Interviewer: The target is a bacterial ABM domain-containing protein: MIAVLFEAEAVPAAQQRYLALAAELSSGLAELPGFIQIERFQSLSTPGKILSLSWWEDESAVKNWRENREHQSAQEEGKSHIFSHYRIRVAQVMRDYSGPEGRHHV

The starting minibinder is: SKTDQELVDEAAYNVGKYLADAKSPEEFEDGYKKAVAWLGRFAKKYGPPARAVAYLLLELISDMNSLVQKYGNLKEAKRIARKMMKPQ

Every structure and change in binding discussed here is a computed prediction, not an observation.

Does the candidate with binder mutation E76→N hold onto the target as well as the starting design?

Designer: Yes, about as well, by prediction. On binder helix 4, E76 sits near the target's similarly charged E24. Asparagine removes that repulsion but makes little contact itself. The start remains the running best.

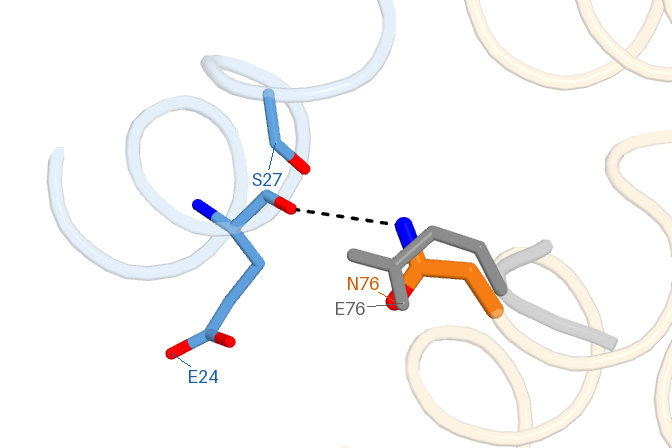
E76→N near target E24 and S27, with the old side chain gray, the new one orange and target residues blue. In every panel, a dashed line is a polar contact in that particular model; the text goes by what most predictions agree on, which may be fewer bonds.

Interviewer: Does Q88→E improve complementarity at the interface?

Designer: No, predicted binding is essentially unchanged. The binder's terminal glutamine rests against target Q16 and R17. Glutamate gives up the former and forms a salt bridge with the latter, perhaps worth little at a chain end. It isn't kept.

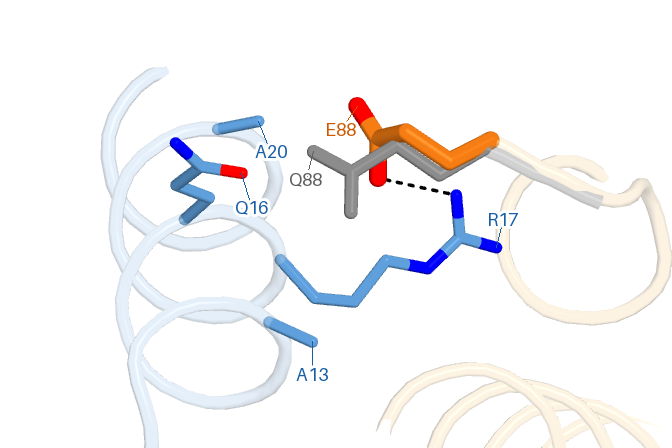
Q88→E beside target Q16 and R17.

Interviewer: Does L58→F gain or lose affinity compared with the running best?

Designer: It gains predicted affinity and becomes the running best. On binder helix 3, leucine meets target K79 and I82. Phenylalanine leaves K79 but keeps I82 and reaches target R69, Q72 and F83, so its broad ring probably fills this space better.

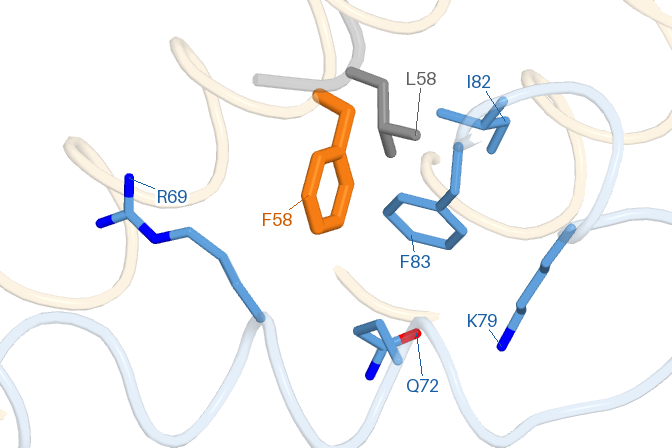
L58→F among target R69, Q72, K79, I82 and F83.

Interviewer: Does the E59→A candidate still hold on as well?

Designer: No, it is predicted to hold less well. E59, on binder helix 3, forms salt bridges with target R66 and R69. Alanine still touches target F6 but cannot pair with either arginine, which likely explains the loss. Glutamate stays.

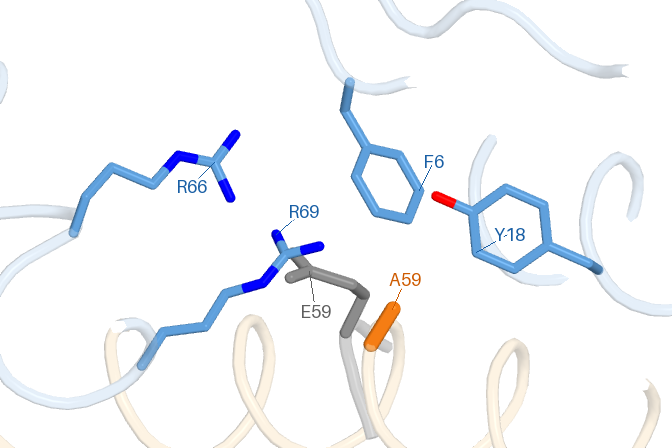
E59→A with target F6, Y18, R66 and R69.

Interviewer: Does Q5→Y make for a better fit?

Designer: No, modelled binding is about the same. Glutamine on binder helix 1 only grazes target A13, while tyrosine lies against it. That small patch apparently adds little, and the mutation is set aside.

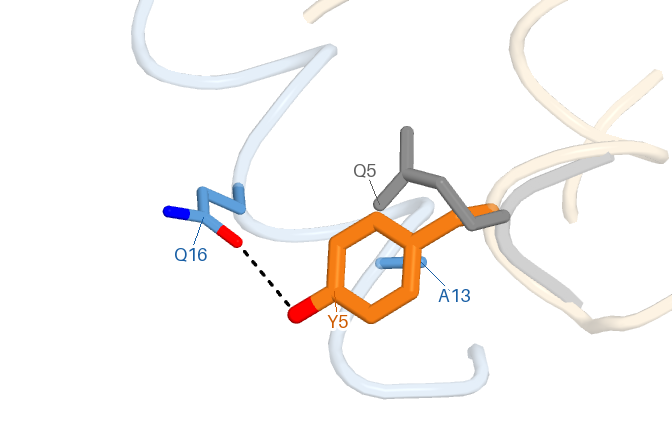
Q5→Y near target A13 and Q16.

Interviewer: Is affinity gained or lost with E59→L?

Designer: It is lost in the prediction, so glutamate stays. Leucine touches target F6 and R69, but the salt bridges to R66 and R69 disappear. With both alanine and leucine falling short, the position seems to need charge more than hydrophobic bulk.

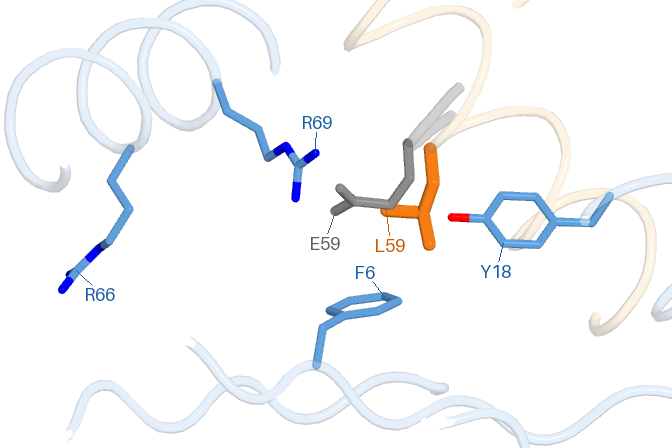
E59→L with target F6, Y18, R66 and R69.

Interviewer: With A12→F, does the binder hold on as well as before?

Designer: Yes, and even better, the model says. Alanine on binder helix 1 hardly reaches target R17, whereas phenylalanine settles against target A14, R17 and L21, plausibly covering exposed nonpolar surface. Binder D9 also gains a salt bridge to that arginine. This is the new running best.

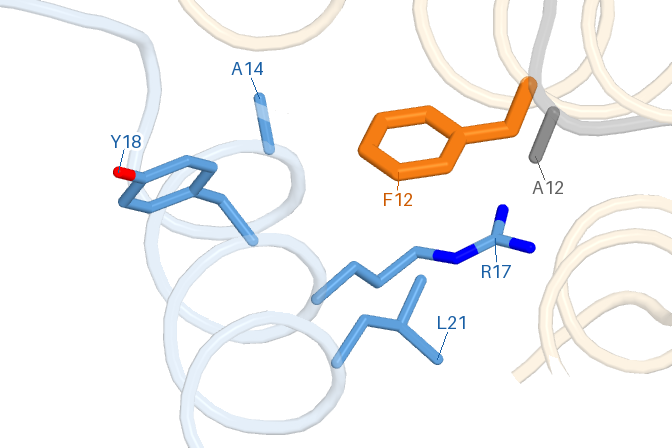
A12→F beside target A14, R17, Y18 and L21.

Interviewer: Does K70→Q improve complementarity?

Designer: No, computed binding hardly moves. In this structure, the lysine on binder helix 3 only brushes target N64, and glutamine merely skims target L32, N64 and W65. Lysine is retained.

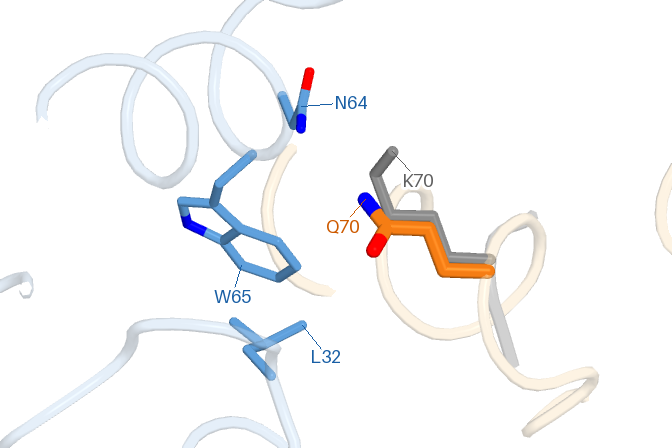
K70→Q near target L32, N64 and W65.

Interviewer: Does Y55→A gain or lose affinity?

Designer: It gains predicted affinity and is carried forward. Tyrosine on binder helix 3 contacts target F6, A8, I82, F83 and Y86, of which alanine keeps only Y86. Those lost contacts don't explain a gain. Possibly the ring is too bulky for the helix to sit comfortably.

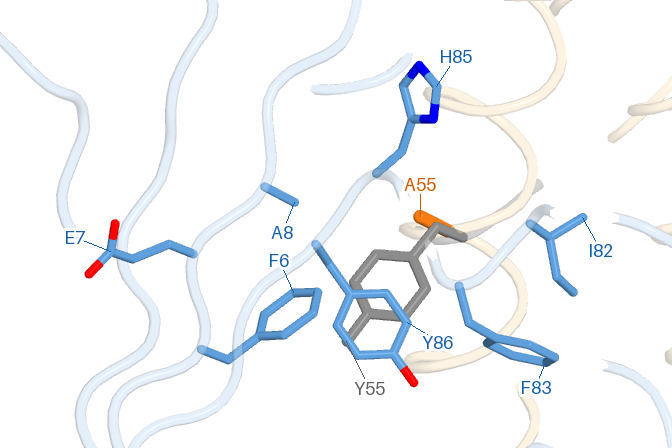
Y55→A among target F6, A8, I82, F83 and Y86.

Interviewer: Does the D63→W candidate keep its hold on the target?

Designer: No, its modelled hold is weaker, and it is dropped. Aspartate on binder helix 3 touches target W65 and pairs with target R69. Tryptophan reaches a largely hydrophobic target patch including L29, F35, I38 and W56, but sacrifices that salt bridge, while binder E59 loses its bridge to target R66. The charge pairs may matter more than the added surface.

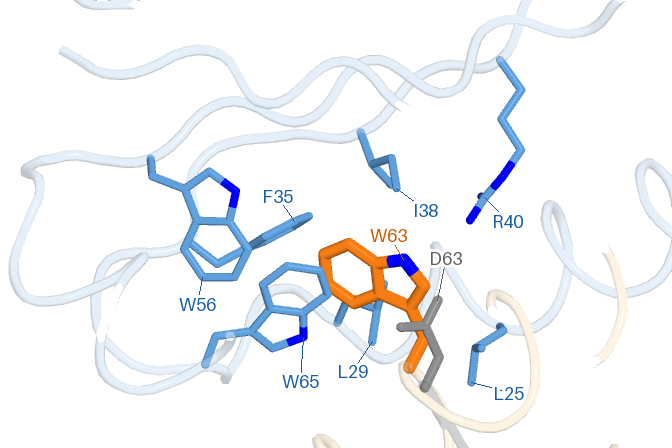
D63→W with target L29, F35, I38, W56 and W65.

Interviewer: Does F58→L + I80→H improve the fit?

Designer: No, predicted binding is far worse, and neither is kept. Leucine trades the ring's contacts with target R69, Q72, S73, F83 and Y86 for K79 and I82. On binder helix 4, histidine gains a hydrogen bond to target E24 but loses isoleucine's contact with target L21. The earlier result at binder position 58 suggests that losing the ring contributes, though the shares cannot be separated here.

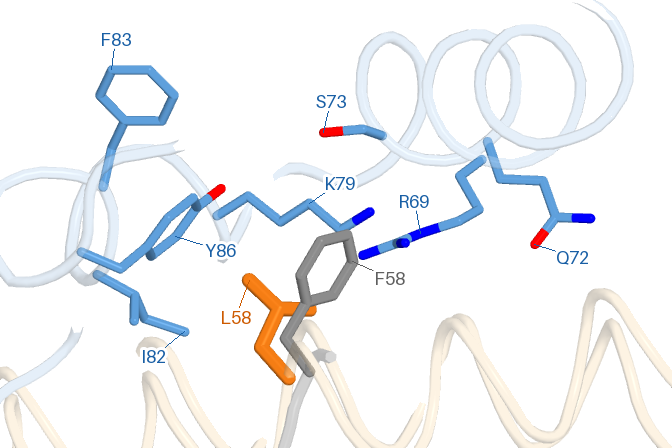
F58→L among target R69, Q72, S73, K79, I82, F83 and Y86.

Interviewer: Does D63→N + S66→Y raise or lower affinity?

Designer: It lowers predicted affinity sharply, so the running best stands. Both are on binder helix 3. Asparagine hydrogen-bonds to target W65 but lacks the charge to form aspartate's salt bridge with target R69. Tyrosine extends beyond serine's contact with target W65 to L32, N64 and N68, while binder K70 loses a hydrogen bond to the target backbone. Lost charge, added bulk or both could be responsible.

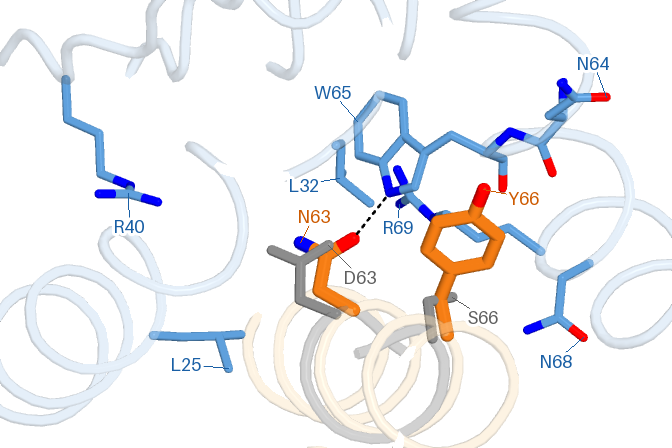
D63→N + S66→Y with target L32, N64, W65, N68 and R69.

Interviewer: Does I80→K hold on as well as the running best?

Designer: No, it is expected to hold less well. Like histidine at this binder position, lysine keeps target E24 and L25 but loses L21. Despite the nearby acid, the spot appears to prefer a hydrophobic side chain, and isoleucine stays.

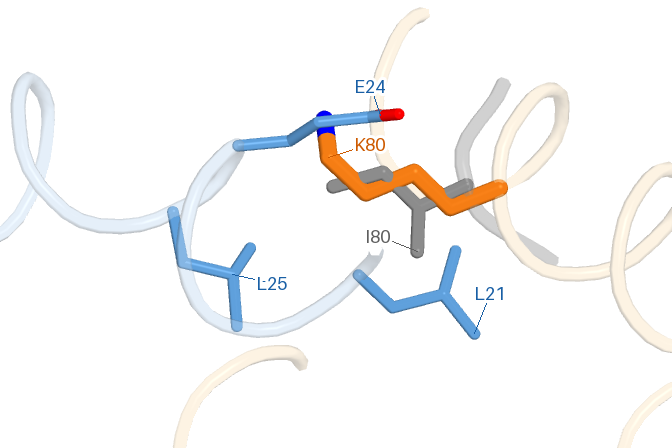
I80→K beside target L21, E24 and L25.

Interviewer: Does A55→V improve complementarity?

Designer: No, binding is about level in the model. Valine adds target F6 to alanine's contact with target Y86. There seems to be room for a modest side chain but no reward for it, so alanine remains.

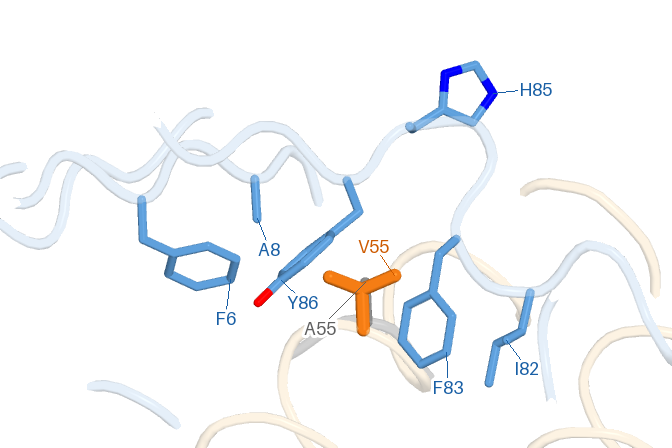
A55→V among target F6, A8, I82, F83 and Y86.

Interviewer: Does the A52→L candidate gain or lose affinity?

Designer: It loses predicted affinity and isn't kept. Alanine on binder helix 3 nestles against target A10. Leucine instead meets target E9, V11 and H85, and binder V53 loses touch with target A14. The larger side chain may push this end of the helix out of place.

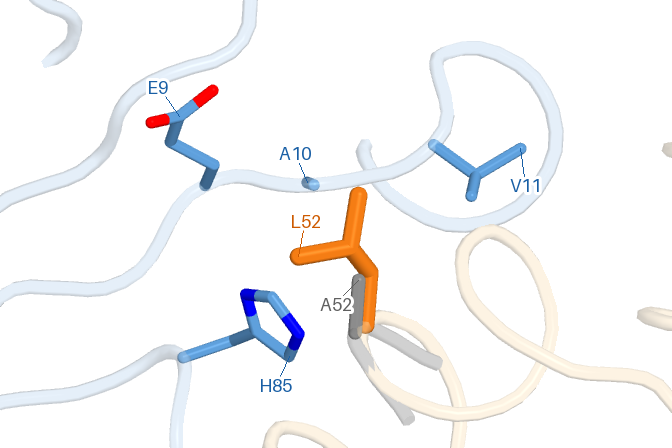
A52→L near target E9, A10, V11 and H85.

Interviewer: On the present running best, does K70→Q preserve the hold?

Designer: Yes, it is predicted to hold about as well. Here the binder's lysine hydrogen-bonds to the backbone of target N64, while glutamine has only glancing contact with target L32, N64 and W65. That bond seems dispensable, though lysine stays.

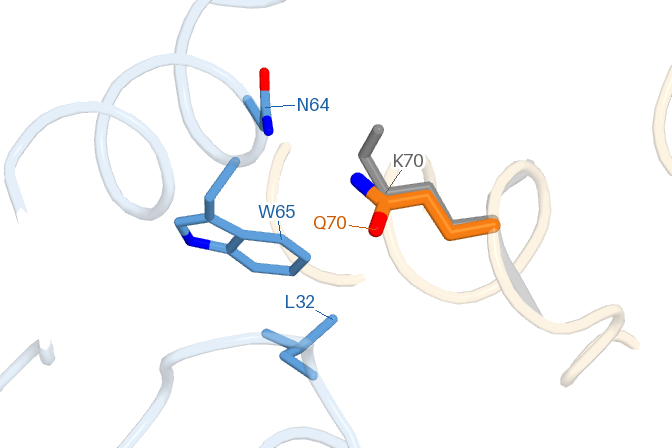
K70→Q beside target L32, N64 and W65.

Interviewer: Does R51→Y + A52→G improve the interface?

Designer: Yes, predicted binding improves, making this the running best. On binder helix 3, tyrosine contacts target H81 and H85 as arginine does, but hydrogen-bonds to H81 instead of H85. Glycine largely gives up alanine's contact with target A10. Meanwhile binder L56 reaches target A8, and binder E59 hydrogen-bonds to target Y86. The helix may be settling closer, but neither mutation can be credited alone.

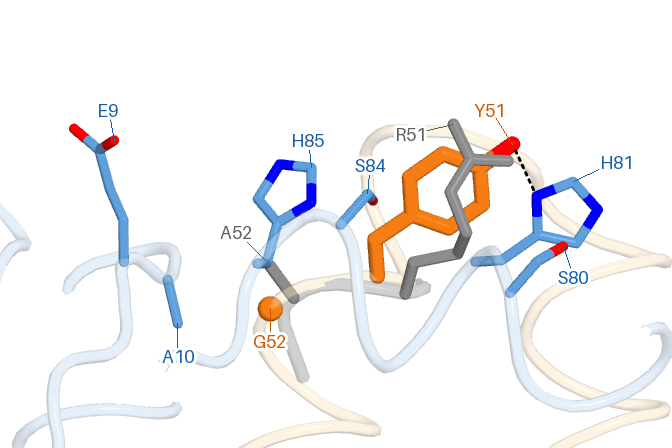
R51→Y + A52→G with target E9, A10, H81 and H85.

Interviewer: Does Y51→R + K86→E gain or lose affinity?

Designer: Neither; computed affinity is roughly conserved, and the running best stands. Arginine keeps target H85 but loses tyrosine's hold on H81. In the binder's tail, position 86 bonds to target R17 through its backbone with either side chain. This hints that tyrosine isn't essential alongside binder G52, although the accompanying mutation could mask a cost.

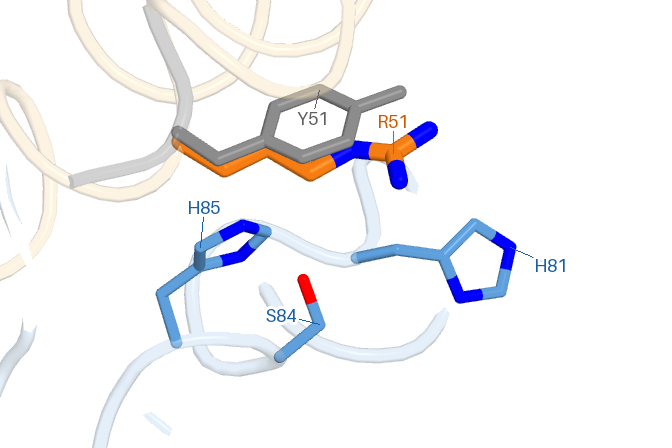
Y51→R near target H81, S84 and H85.

Interviewer: Which candidate is best overall?

Designer: The one carrying A12→F + R51→Y + A52→G + Y55→A + L58→F. It is predicted to bind far better than the start, with a confidently modelled interface.

Its sequence is: SKTDQELVDEAFYNVGKYLADAKSPEEFEDGYKKAVAWLGRFAKKYGPPAYGVAALLFELISDMNSLVQKYGNLKEAKRIARKMMKPQ

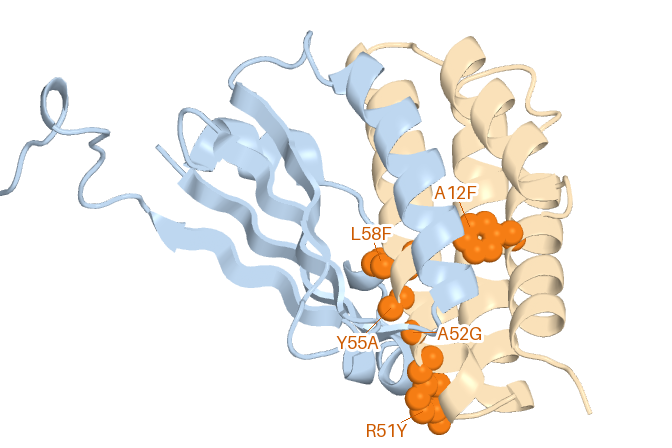
The whole final complex, with the target pale blue, the binder pale orange and side chains that differ from the start as orange spheres.

Interviewer: What does this target want from a binder?

Designer: The predictions favor an interface centered on binder helix 3, with acidic residues at 59 and 63 facing the target's R66 and R69. They favor phenylalanine at binder 58, against target F83 and Y86, and at binder 12, against target R17 and L21. A hydrophobic residue such as isoleucine at binder 80 suits target L21 and L25.

They also favor small side chains in places: alanine or valine at binder 55, and glycine at 52, seen with either tyrosine or arginine at 51. The substitutions at binder 5, 70, 76 and 88 make little predicted difference.

The changes to avoid are removing the central negative charges, putting a polar or charged residue at binder 80, and placing bulky residues at 52 or 55. Touching more of the target does not by itself improve predicted binding.